Minibinder variants against an actinomycete maleylpyruvate isomerase domain protein

The target is a mycothiol-dependent maleylpyruvate isomerase metal-binding domain-containing protein from Actinomycetes, possibly a single domain of it: MSTPPVLLRTAVDAAVAAERHRVADLVADLTDEQWTTPSLCAAWTVRDVVAHLTVTTRLTVPRLLWAAVRARGSFDRMEVDLAAQRATAYSPAALVAQLRGSAASTRRFPGSTPMDPLMDLVVHGQDIARPLGRRHVSPPDVVAACLAYVATNRFMGGPRRLAGVQLVSTDTGWTHGDGAELRGPDIDLLLVAAGRRAGLDALEGPGAEVLAARLG

The starting design is a 63-residue minibinder: MAEETMKIAQKIMRRVLKRARRTGFFENFRKGDAAGSEEDISNLRMWFLLTFIYIQLKKEIEQ

The predicted pose of the binder on its target:
Amino acid sequence: MSTPPVLLRTAVDAAVAAERHRVADLVADLTDEQWTTPSLCAAWTVRDVVAHLTVTTRLTVPRLLWAAVRARGSFDRMEVDLAAQRATAYSPAALVAQLRGSAASTRRFPGSTPMDPLMDLVVHGQDIARPLGRRHVSPPDVVAACLAYVATNRFMGGPRRLAGVQLVSTDTGWTHGDGAELRGPDIDLLLVAAGRRAGLDALEGPGAEVLAARLG
Amino acid sequence: MAEETMKIAQKIMRRVLKRARRTGFFENFRKGDAAGSEEDISNLRMWFLLTFIYIQLKKEIEQ
Repeated sequence: MSTPPVLLRTAVDAAVAAERHRVADLVADLTDEQWTTPSLCAAWTVRDVVAHLTVTTRLTVPRLLWAAVRARGSFDRMEVDLAAQRATAYSPAALVAQLRGSAASTRRFPGSTPMDPLMDLVVHGQDIARPLGRRHVSPPDVVAACLAYVATNRFMGGPRRLAGVQLVSTDTGWTHGDGAELRGPDIDLLLVAAGRRAGLDALEGPGAEVLAARLG
Repeated sequence: MAEETMKIAQKIMRRVLKRARRTGFFENFRKGDAAGSEEDISNLRMWFLLTFIYIQLKKEIEQ
């Protein structure tokens, strides 16, 4: 029986800190033009993604609620607005410094789990790196844990996106779901489970066509 | 203060609930994860966030 690794709480916190440093290193030497490159996240540039990653460690409840008011209760709009505010307010160098300076912070959205910021960092690291043609590698056990988390978490949309598809990890042998097989590396499976069509490039099987149509 | 913040949270929760009723969110949620839209997921995440904030604020007031 192949099971995804279950990370201890302290391992998750350490992985979050490491991923923040890893993302900061990824973007530290980018040119101004590269900061404006579209990410895998629709409507977000690299700068917007990095700005987003600095939000939760600096957010207060009153500020969060005010953002929710401005977004008329839309979570997605609220996240876009919060990221845009920081992207406008801070230079790339300042954003990188903020990301490094708060790397060890365990602050996160109220009600979220420690896996939420970890998954966010791992996926957004790819959202940045792939459009830039840069290599960005997260630890295999971290990626596997994030994949299982996203694939099973309704709040992340994984079960809806993966309906009718069976994931098969070539890294671990882990399988998940029923339906059209989609086979490949954990990081590419994670990207697709998180809604990123770009993950399909390295994946094989009839599930690829299903998700290509679903992810548009 | 905590009481003022809780009133703001309640106002937003009511708005989210009205939208959920208008868009059929509860019906889509009952159908499971294969149905619904990205808007439905966004509503669910906002509802969960606000509920957690409300519970934490209520604990602070009751101390």

On one side of the site, target L64, L65, A68, V69, F75 and M78 form a hydrophobic surface near the P110–S112 loop. On the other, target F155 lies among the basic R154, R160 and R161. The site's acidic residues are D76, E79 and D116. Binder helix 3 spans both sides, helix 1 runs along target L65 to G73, and helix 2 and the following loop approach target R154 to R160.

All structures and outcomes here are computed rather than measured, so read every effect on binding as a prediction. Each round mutates the incumbent, the best design so far, and is judged against it. Mutations are always in the binder.

Round 1. R45->W/L49->F changes two helix 3 residues: R45 rests on target F75 and F155, and L49 on target L64, F75 and P110. The variant shows reduced predicted binding and is dropped. It has no reliably modeled placement, so its contacts are unknown. The larger rings may crowd the surface around target F75, but neither can be blamed alone.

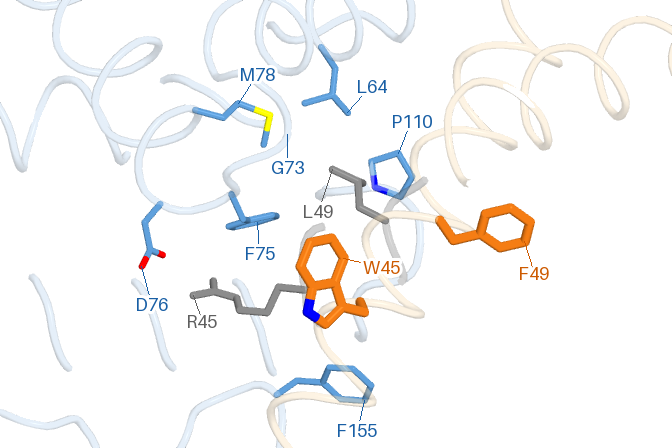
R45->W/L49->F laid onto the earlier design's pose near target L64, F75, P110 and F155, with old side chains gray, new ones orange and target residues blue. These views use one predicted model apiece and draw its polar contacts as dashes; the discussion ignores those that don't recur across predictions.

Round 2. F29->V/I41->S shrinks F29 in helix 2, which lies against target R154, and I41 in helix 3, which grazes target R154, F155, G157 and R160. If these mutations were made, binding would be expected to stay about the same, so the incumbent stands. V29 has no consistent contact and S41 only brushes target G157, suggesting that neither original side chain contributes much.

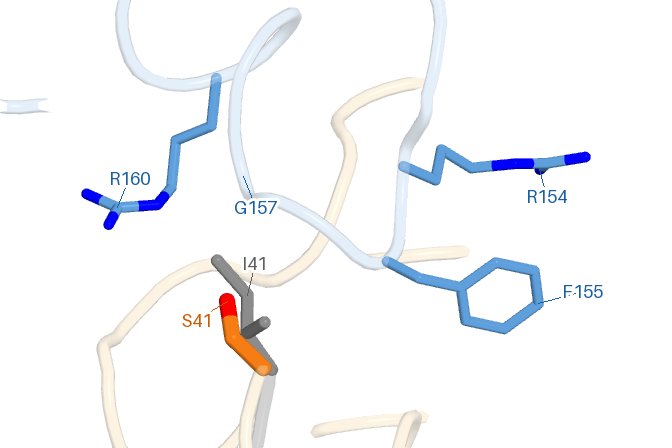
I41->S beside target R154, F155, G157 and R160.

Round 3. F48->R replaces a helix 3 ring that sits against target G111 and F155. Here is what the mutation does: it raises predicted affinity, and the variant becomes the incumbent. R48 keeps both contacts and adds a salt bridge to target D116. Binder L44 also gains target R154, and binder L49 gains target M78 and F109. A long, positive side chain probably suits this spot because it can lie along the target's ring while bringing charge near the aspartate.

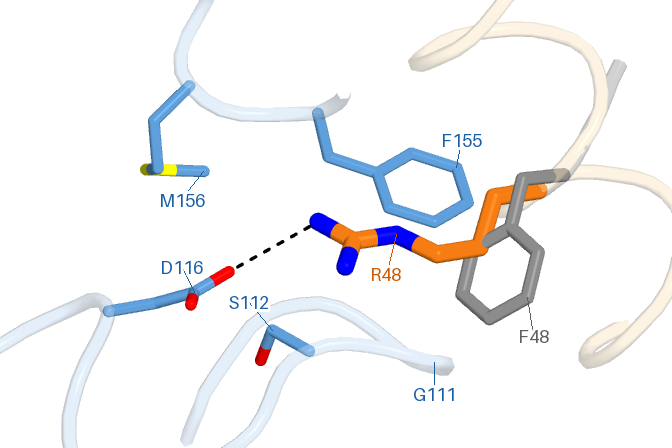
F48->R among target G111, D116 and F155.

Round 4. G36->L adds a side chain to a loop position that only skims target R160. The variant shows greatly improved predicted binding and is carried forward. The backbone of L36 hydrogen-bonds to target R160, and binder I41 shifts from target G157 to F155. Since the bond comes from the backbone, leucine may act by restricting a flexible loop to a shape that presents it.

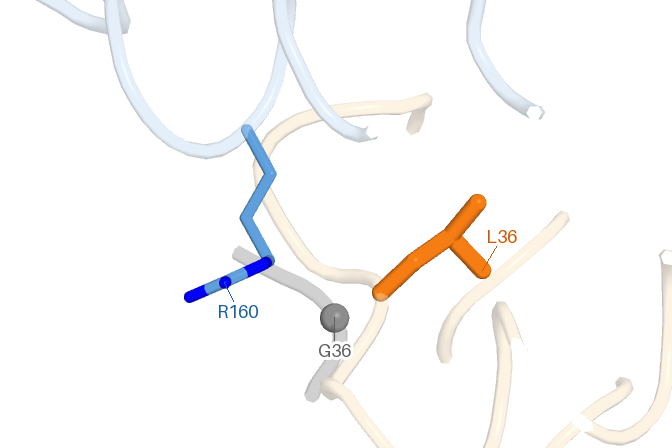
G36->L next to target R160.

Round 5. R15->N/D33->Y alters R15 in helix 1, which touches the like-charged target R72, and loop residue D33, which contacts target P159 and forms a salt bridge with target R154. With this pair, binding is predicted to be compromised, and the incumbent stays. N15 makes no lasting contact, while Y33 keeps both neighbors but trades the salt bridge for a hydrogen bond. Binder I41 also leaves target F155. Lost packing could be the cost, though the two mutations cannot be separated.

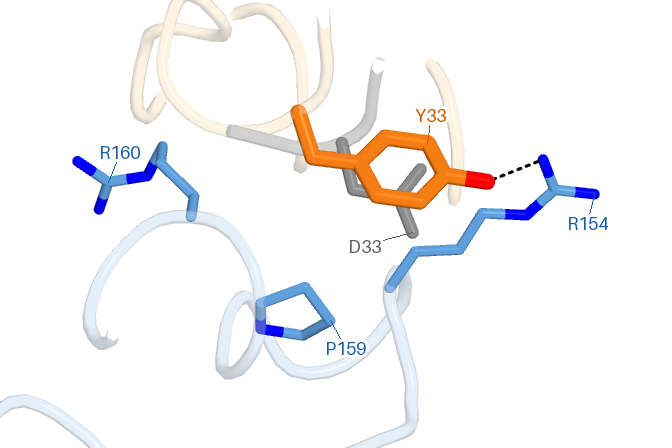
D33->Y with target R154, P159 and R160.

Round 6. L44->W/R48->K changes L44, which lies on target R154 and F155, and R48, which meets target G111, F155 and D116. The pair leaves modeled affinity about where it was and is not kept. W44 holds the same partners as leucine. K48 retains its packing and hydrogen-bonds to the backbone of target G111, but lacks the salt bridge. Either that bridge is dispensable or other changes offset its loss.

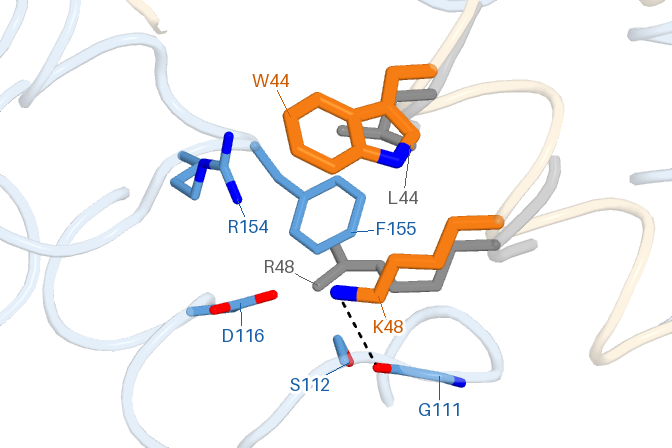
L44->W/R48->K near target G111, D116, R154 and F155.

Round 7. A34->L enlarges a loop residue in faint contact with target P159, R160 and A163. The variant shows weaker predicted binding and is set aside. L34 reaches target A163, but binder E38 loses its salt bridge to target R161, and binder I41 loses target F155. The extra bulk may displace the loop and the start of helix 3.

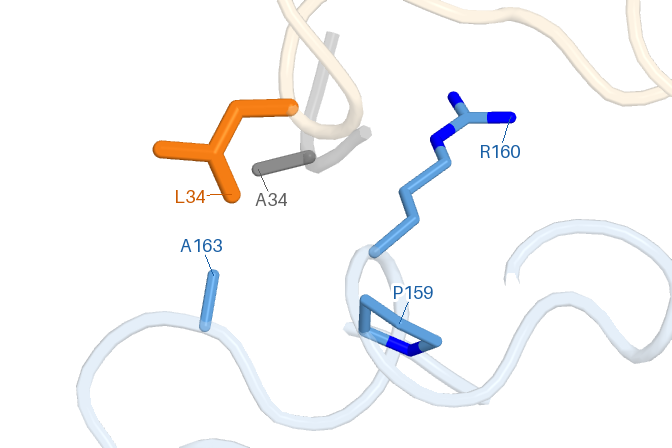
A34->L facing target P159, R160 and A163.

Round 8. I12->A/R15->L reworks helix 1, where I12 sits on target A68 and V69 and R15 lies against target R72. If both were made, binding would be expected to improve, and this variant becomes the incumbent. A12 makes only light contact, while L15 covers target V69 and R72. Binder I8 gains target L65 and W66, and binder K11 gains target V69, although binder T5 leaves target L65 and binder R45 loses a salt bridge to target E79. Leucine plausibly removes charge repulsion while preserving packing, and alanine may let the helix settle differently. Credit belongs to the pair.

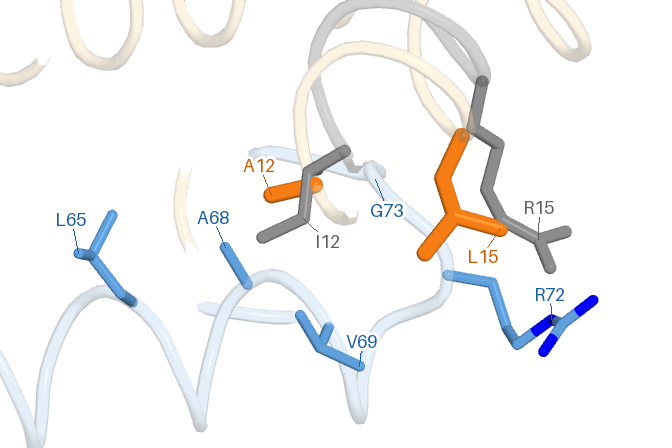
I12->A/R15->L along target L65, A68, V69 and R72.

Round 9. A12->R/L49->K changes A12, lightly touching target A68 and V69, and L49, nestled against target L64, F109 and P110. The computed effect is a large drop in affinity, so the incumbent remains. No dependable bound arrangement emerges. Both mutations direct a positive charge at a nonpolar surface, where shedding water is likely costly, and either could be responsible.

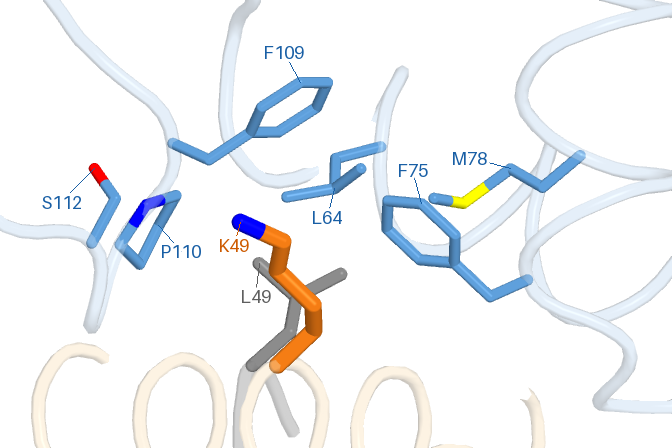
L49->K among target L64, F75, M78, F109 and P110.

Round 10. D33->S/L49->M replaces the aspartate paired with target R154 and the leucine on target L64, F109 and P110. The variant shows essentially unchanged predicted binding and is not adopted. S33 touches target P159 but forms no salt bridge, and M49 meets target L64, M78 and P110. Methionine seems an adequate hydrophobic substitute, and the bridge appears nonessential, unless opposing effects cancel.

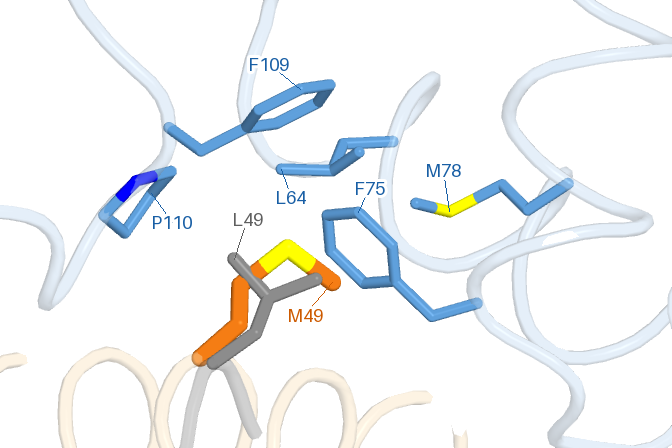
L49->M among target L64, M78, F109 and P110.

Round 11. F52->T exchanges a helix 3 ring lying over target P110 and G111. If it were made, binding would be expected to change little, and the incumbent keeps F52. T52 reaches the same residues, and binder L49 gains target M78. This stretch of target loop apparently needs no aromatic partner.

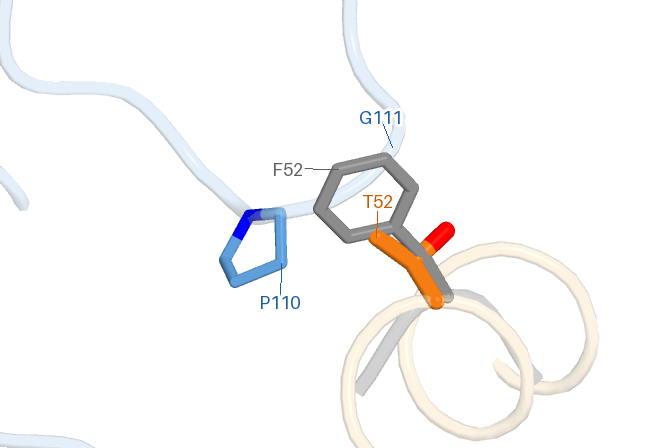
F52->T over target P110 and G111.

Round 12. D33->E lengthens the acidic loop residue that contacts target R154 and P159. Predicted affinity holds about level, so D33 stays. E33 preserves those contacts, including the salt bridge, and also touches target R160. The added reach seems to count for little.

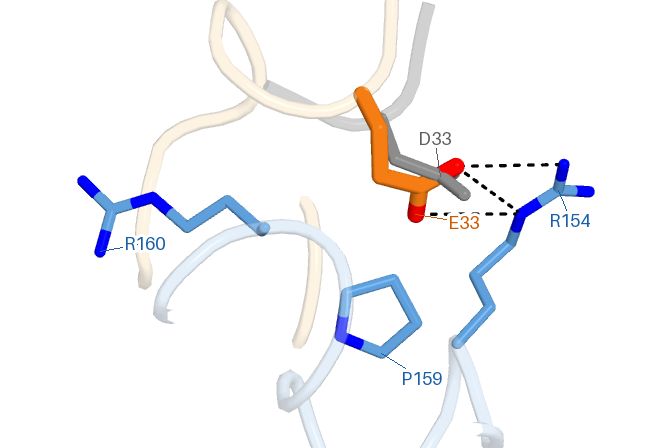
D33->E beside target R154, P159 and R160.

Round 13. S37->D/L44->S changes loop residue S37, which brushes target R160, and L44, which covers target R154 and F155. The variant shows reduced predicted binding and is discarded. D37 still only grazes target R160, while S44 keeps target F155 but loses R154. Less hydrophobic cover at position 44 is a plausible cause, though the aspartate may contribute.

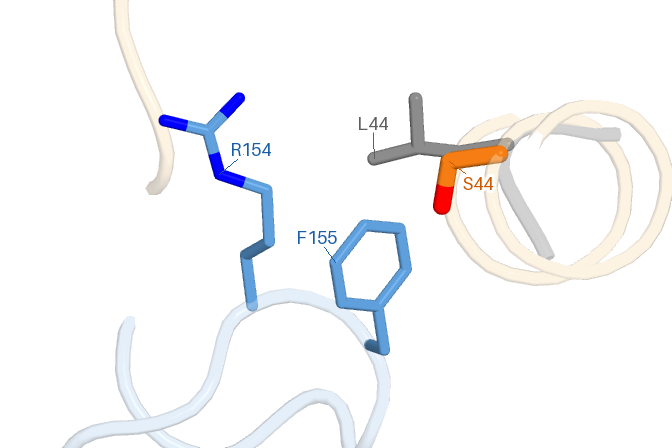
L44->S against target R154 and F155.

Round 14. S42->N/L44->F mutates S42 in helix 3, which hydrogen-bonds to the backbone of target F75 and D76, along with L44 on target R154 and F155. With both in place, predicted binding is largely untouched, and neither is kept. N42 retains the backbone bonds and adds a hydrogen bond to target S74. F44 contacts only target F155, and binder V16 loses target G73. These gains and losses may balance.

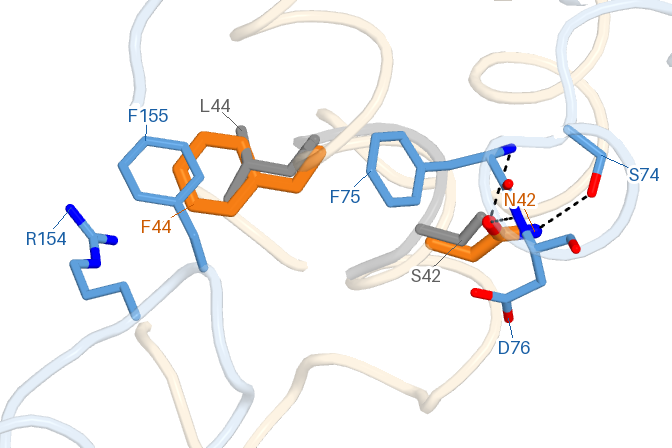
S42->N/L44->F with target S74, F75, D76, R154 and F155.

Round 15. R48->K, this time alone, replaces the arginine that touches target G111, S112 and F155 and pairs with target D116. It keeps modeled affinity about the same, and R48 remains. K48 contacts only target F155, so the direct salt bridge looks unnecessary. The gain in round 3 may owe more to having a flexible, positive side chain in this neighborhood.

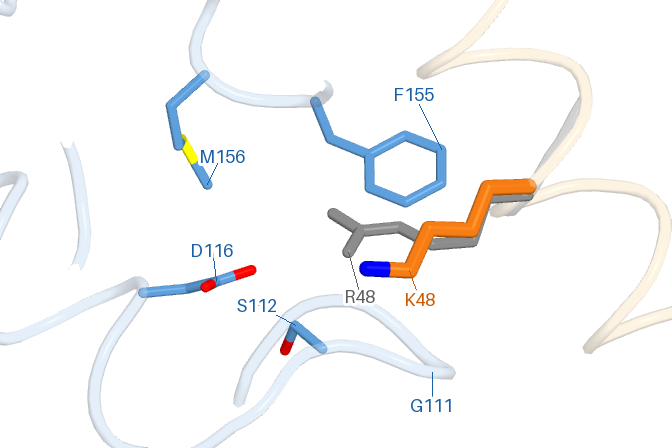
R48->K near target G111, S112, D116 and F155.

Round 16. F52->V puts a branched aliphatic residue where the ring meets target P110 and G111. The variant shows similar predicted binding, leaving the incumbent in place. V52 keeps both contacts, as threonine does, which suggests that a small side chain suffices here.

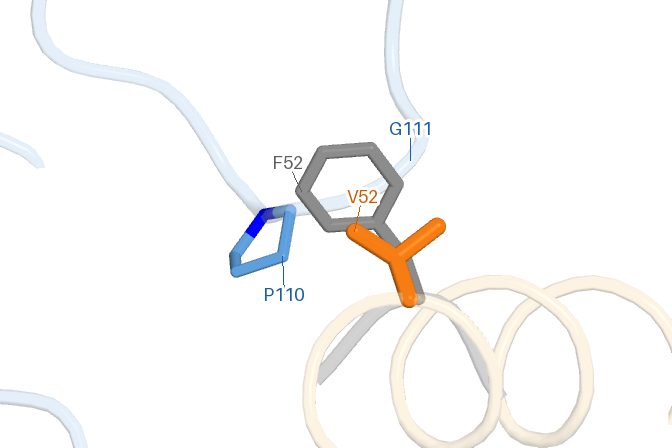
F52->V over target P110 and G111.

Round 17. V16->F/F29->L changes V16 in helix 1, resting on target G73, and F29, resting on target R154. If these mutations were made, binding would be expected to improve, and both are carried forward. Each new residue only skims its predecessor's partner. Elsewhere, binder S42 gains a hydrogen bond to target D76, binder L49 trades target F109 for M78, and binder R19 stops leaning on target G73. The contacts do not clearly explain the gain, and neither mutation is tested alone.

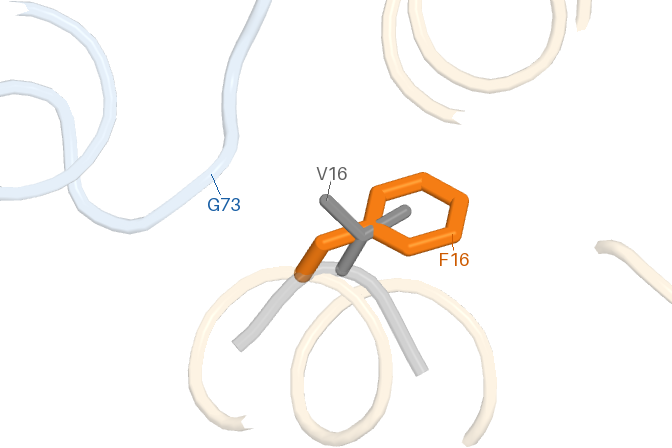
V16->F beside target G73.

The best design overall carries I12->A/R15->L/V16->F/F29->L/G36->L/F48->R. It has a confidently modeled interface and is predicted to bind far better than the start.

Its sequence is: MAEETMKIAQKAMRLFLKRARRTGFFENLRKGDAALSEEDISNLRMWRLLTFIYIQLKKEIEQ

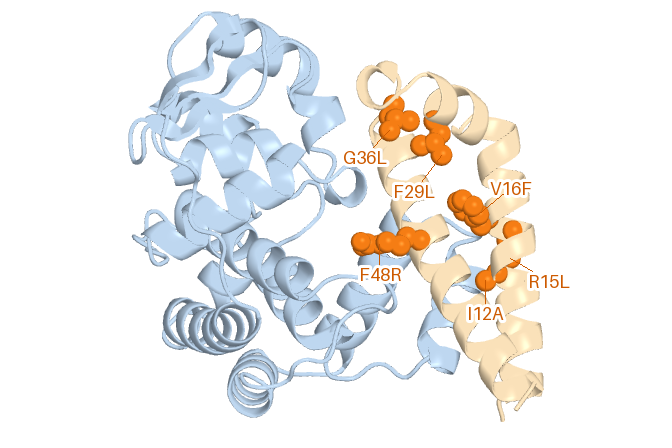
The whole final complex, with the target pale blue, the binder pale orange and side chains that differ from the start as orange spheres.

The predictions favor a binder whose helix 3 carries the interface. Binder M46, L49 and I53 cover the target's hydrophobic surface, R45 lies on target F75 and F155 and pairs with E79, and S42 hydrogen-bonds to target D76. Positions 46 and 53 are never varied, so their role rests on contacts alone. Position 48 favors arginine or lysine near target D116. Judging from paired mutations, position 49 accepts leucine or methionine, position 44 a large hydrophobic residue, and position 42 serine or asparagine. Position 52 does about as well with threonine or valine as with phenylalanine.

Outside that helix, the predictions most strongly favor leucine over glycine at binder position 36, with its backbone bonded to target R160. They also favor binder A12 together with L15 against target V69 and R72, and binder F16 together with L29. Position 33 tolerates glutamate and apparently serine. They argue against leucine at position 34. On the evidence of pairs only, they also disfavor positive charges at 12 and 49, large aromatics at 45 and 49, asparagine at 15 with tyrosine at 33, and aspartate at 37 with serine at 44.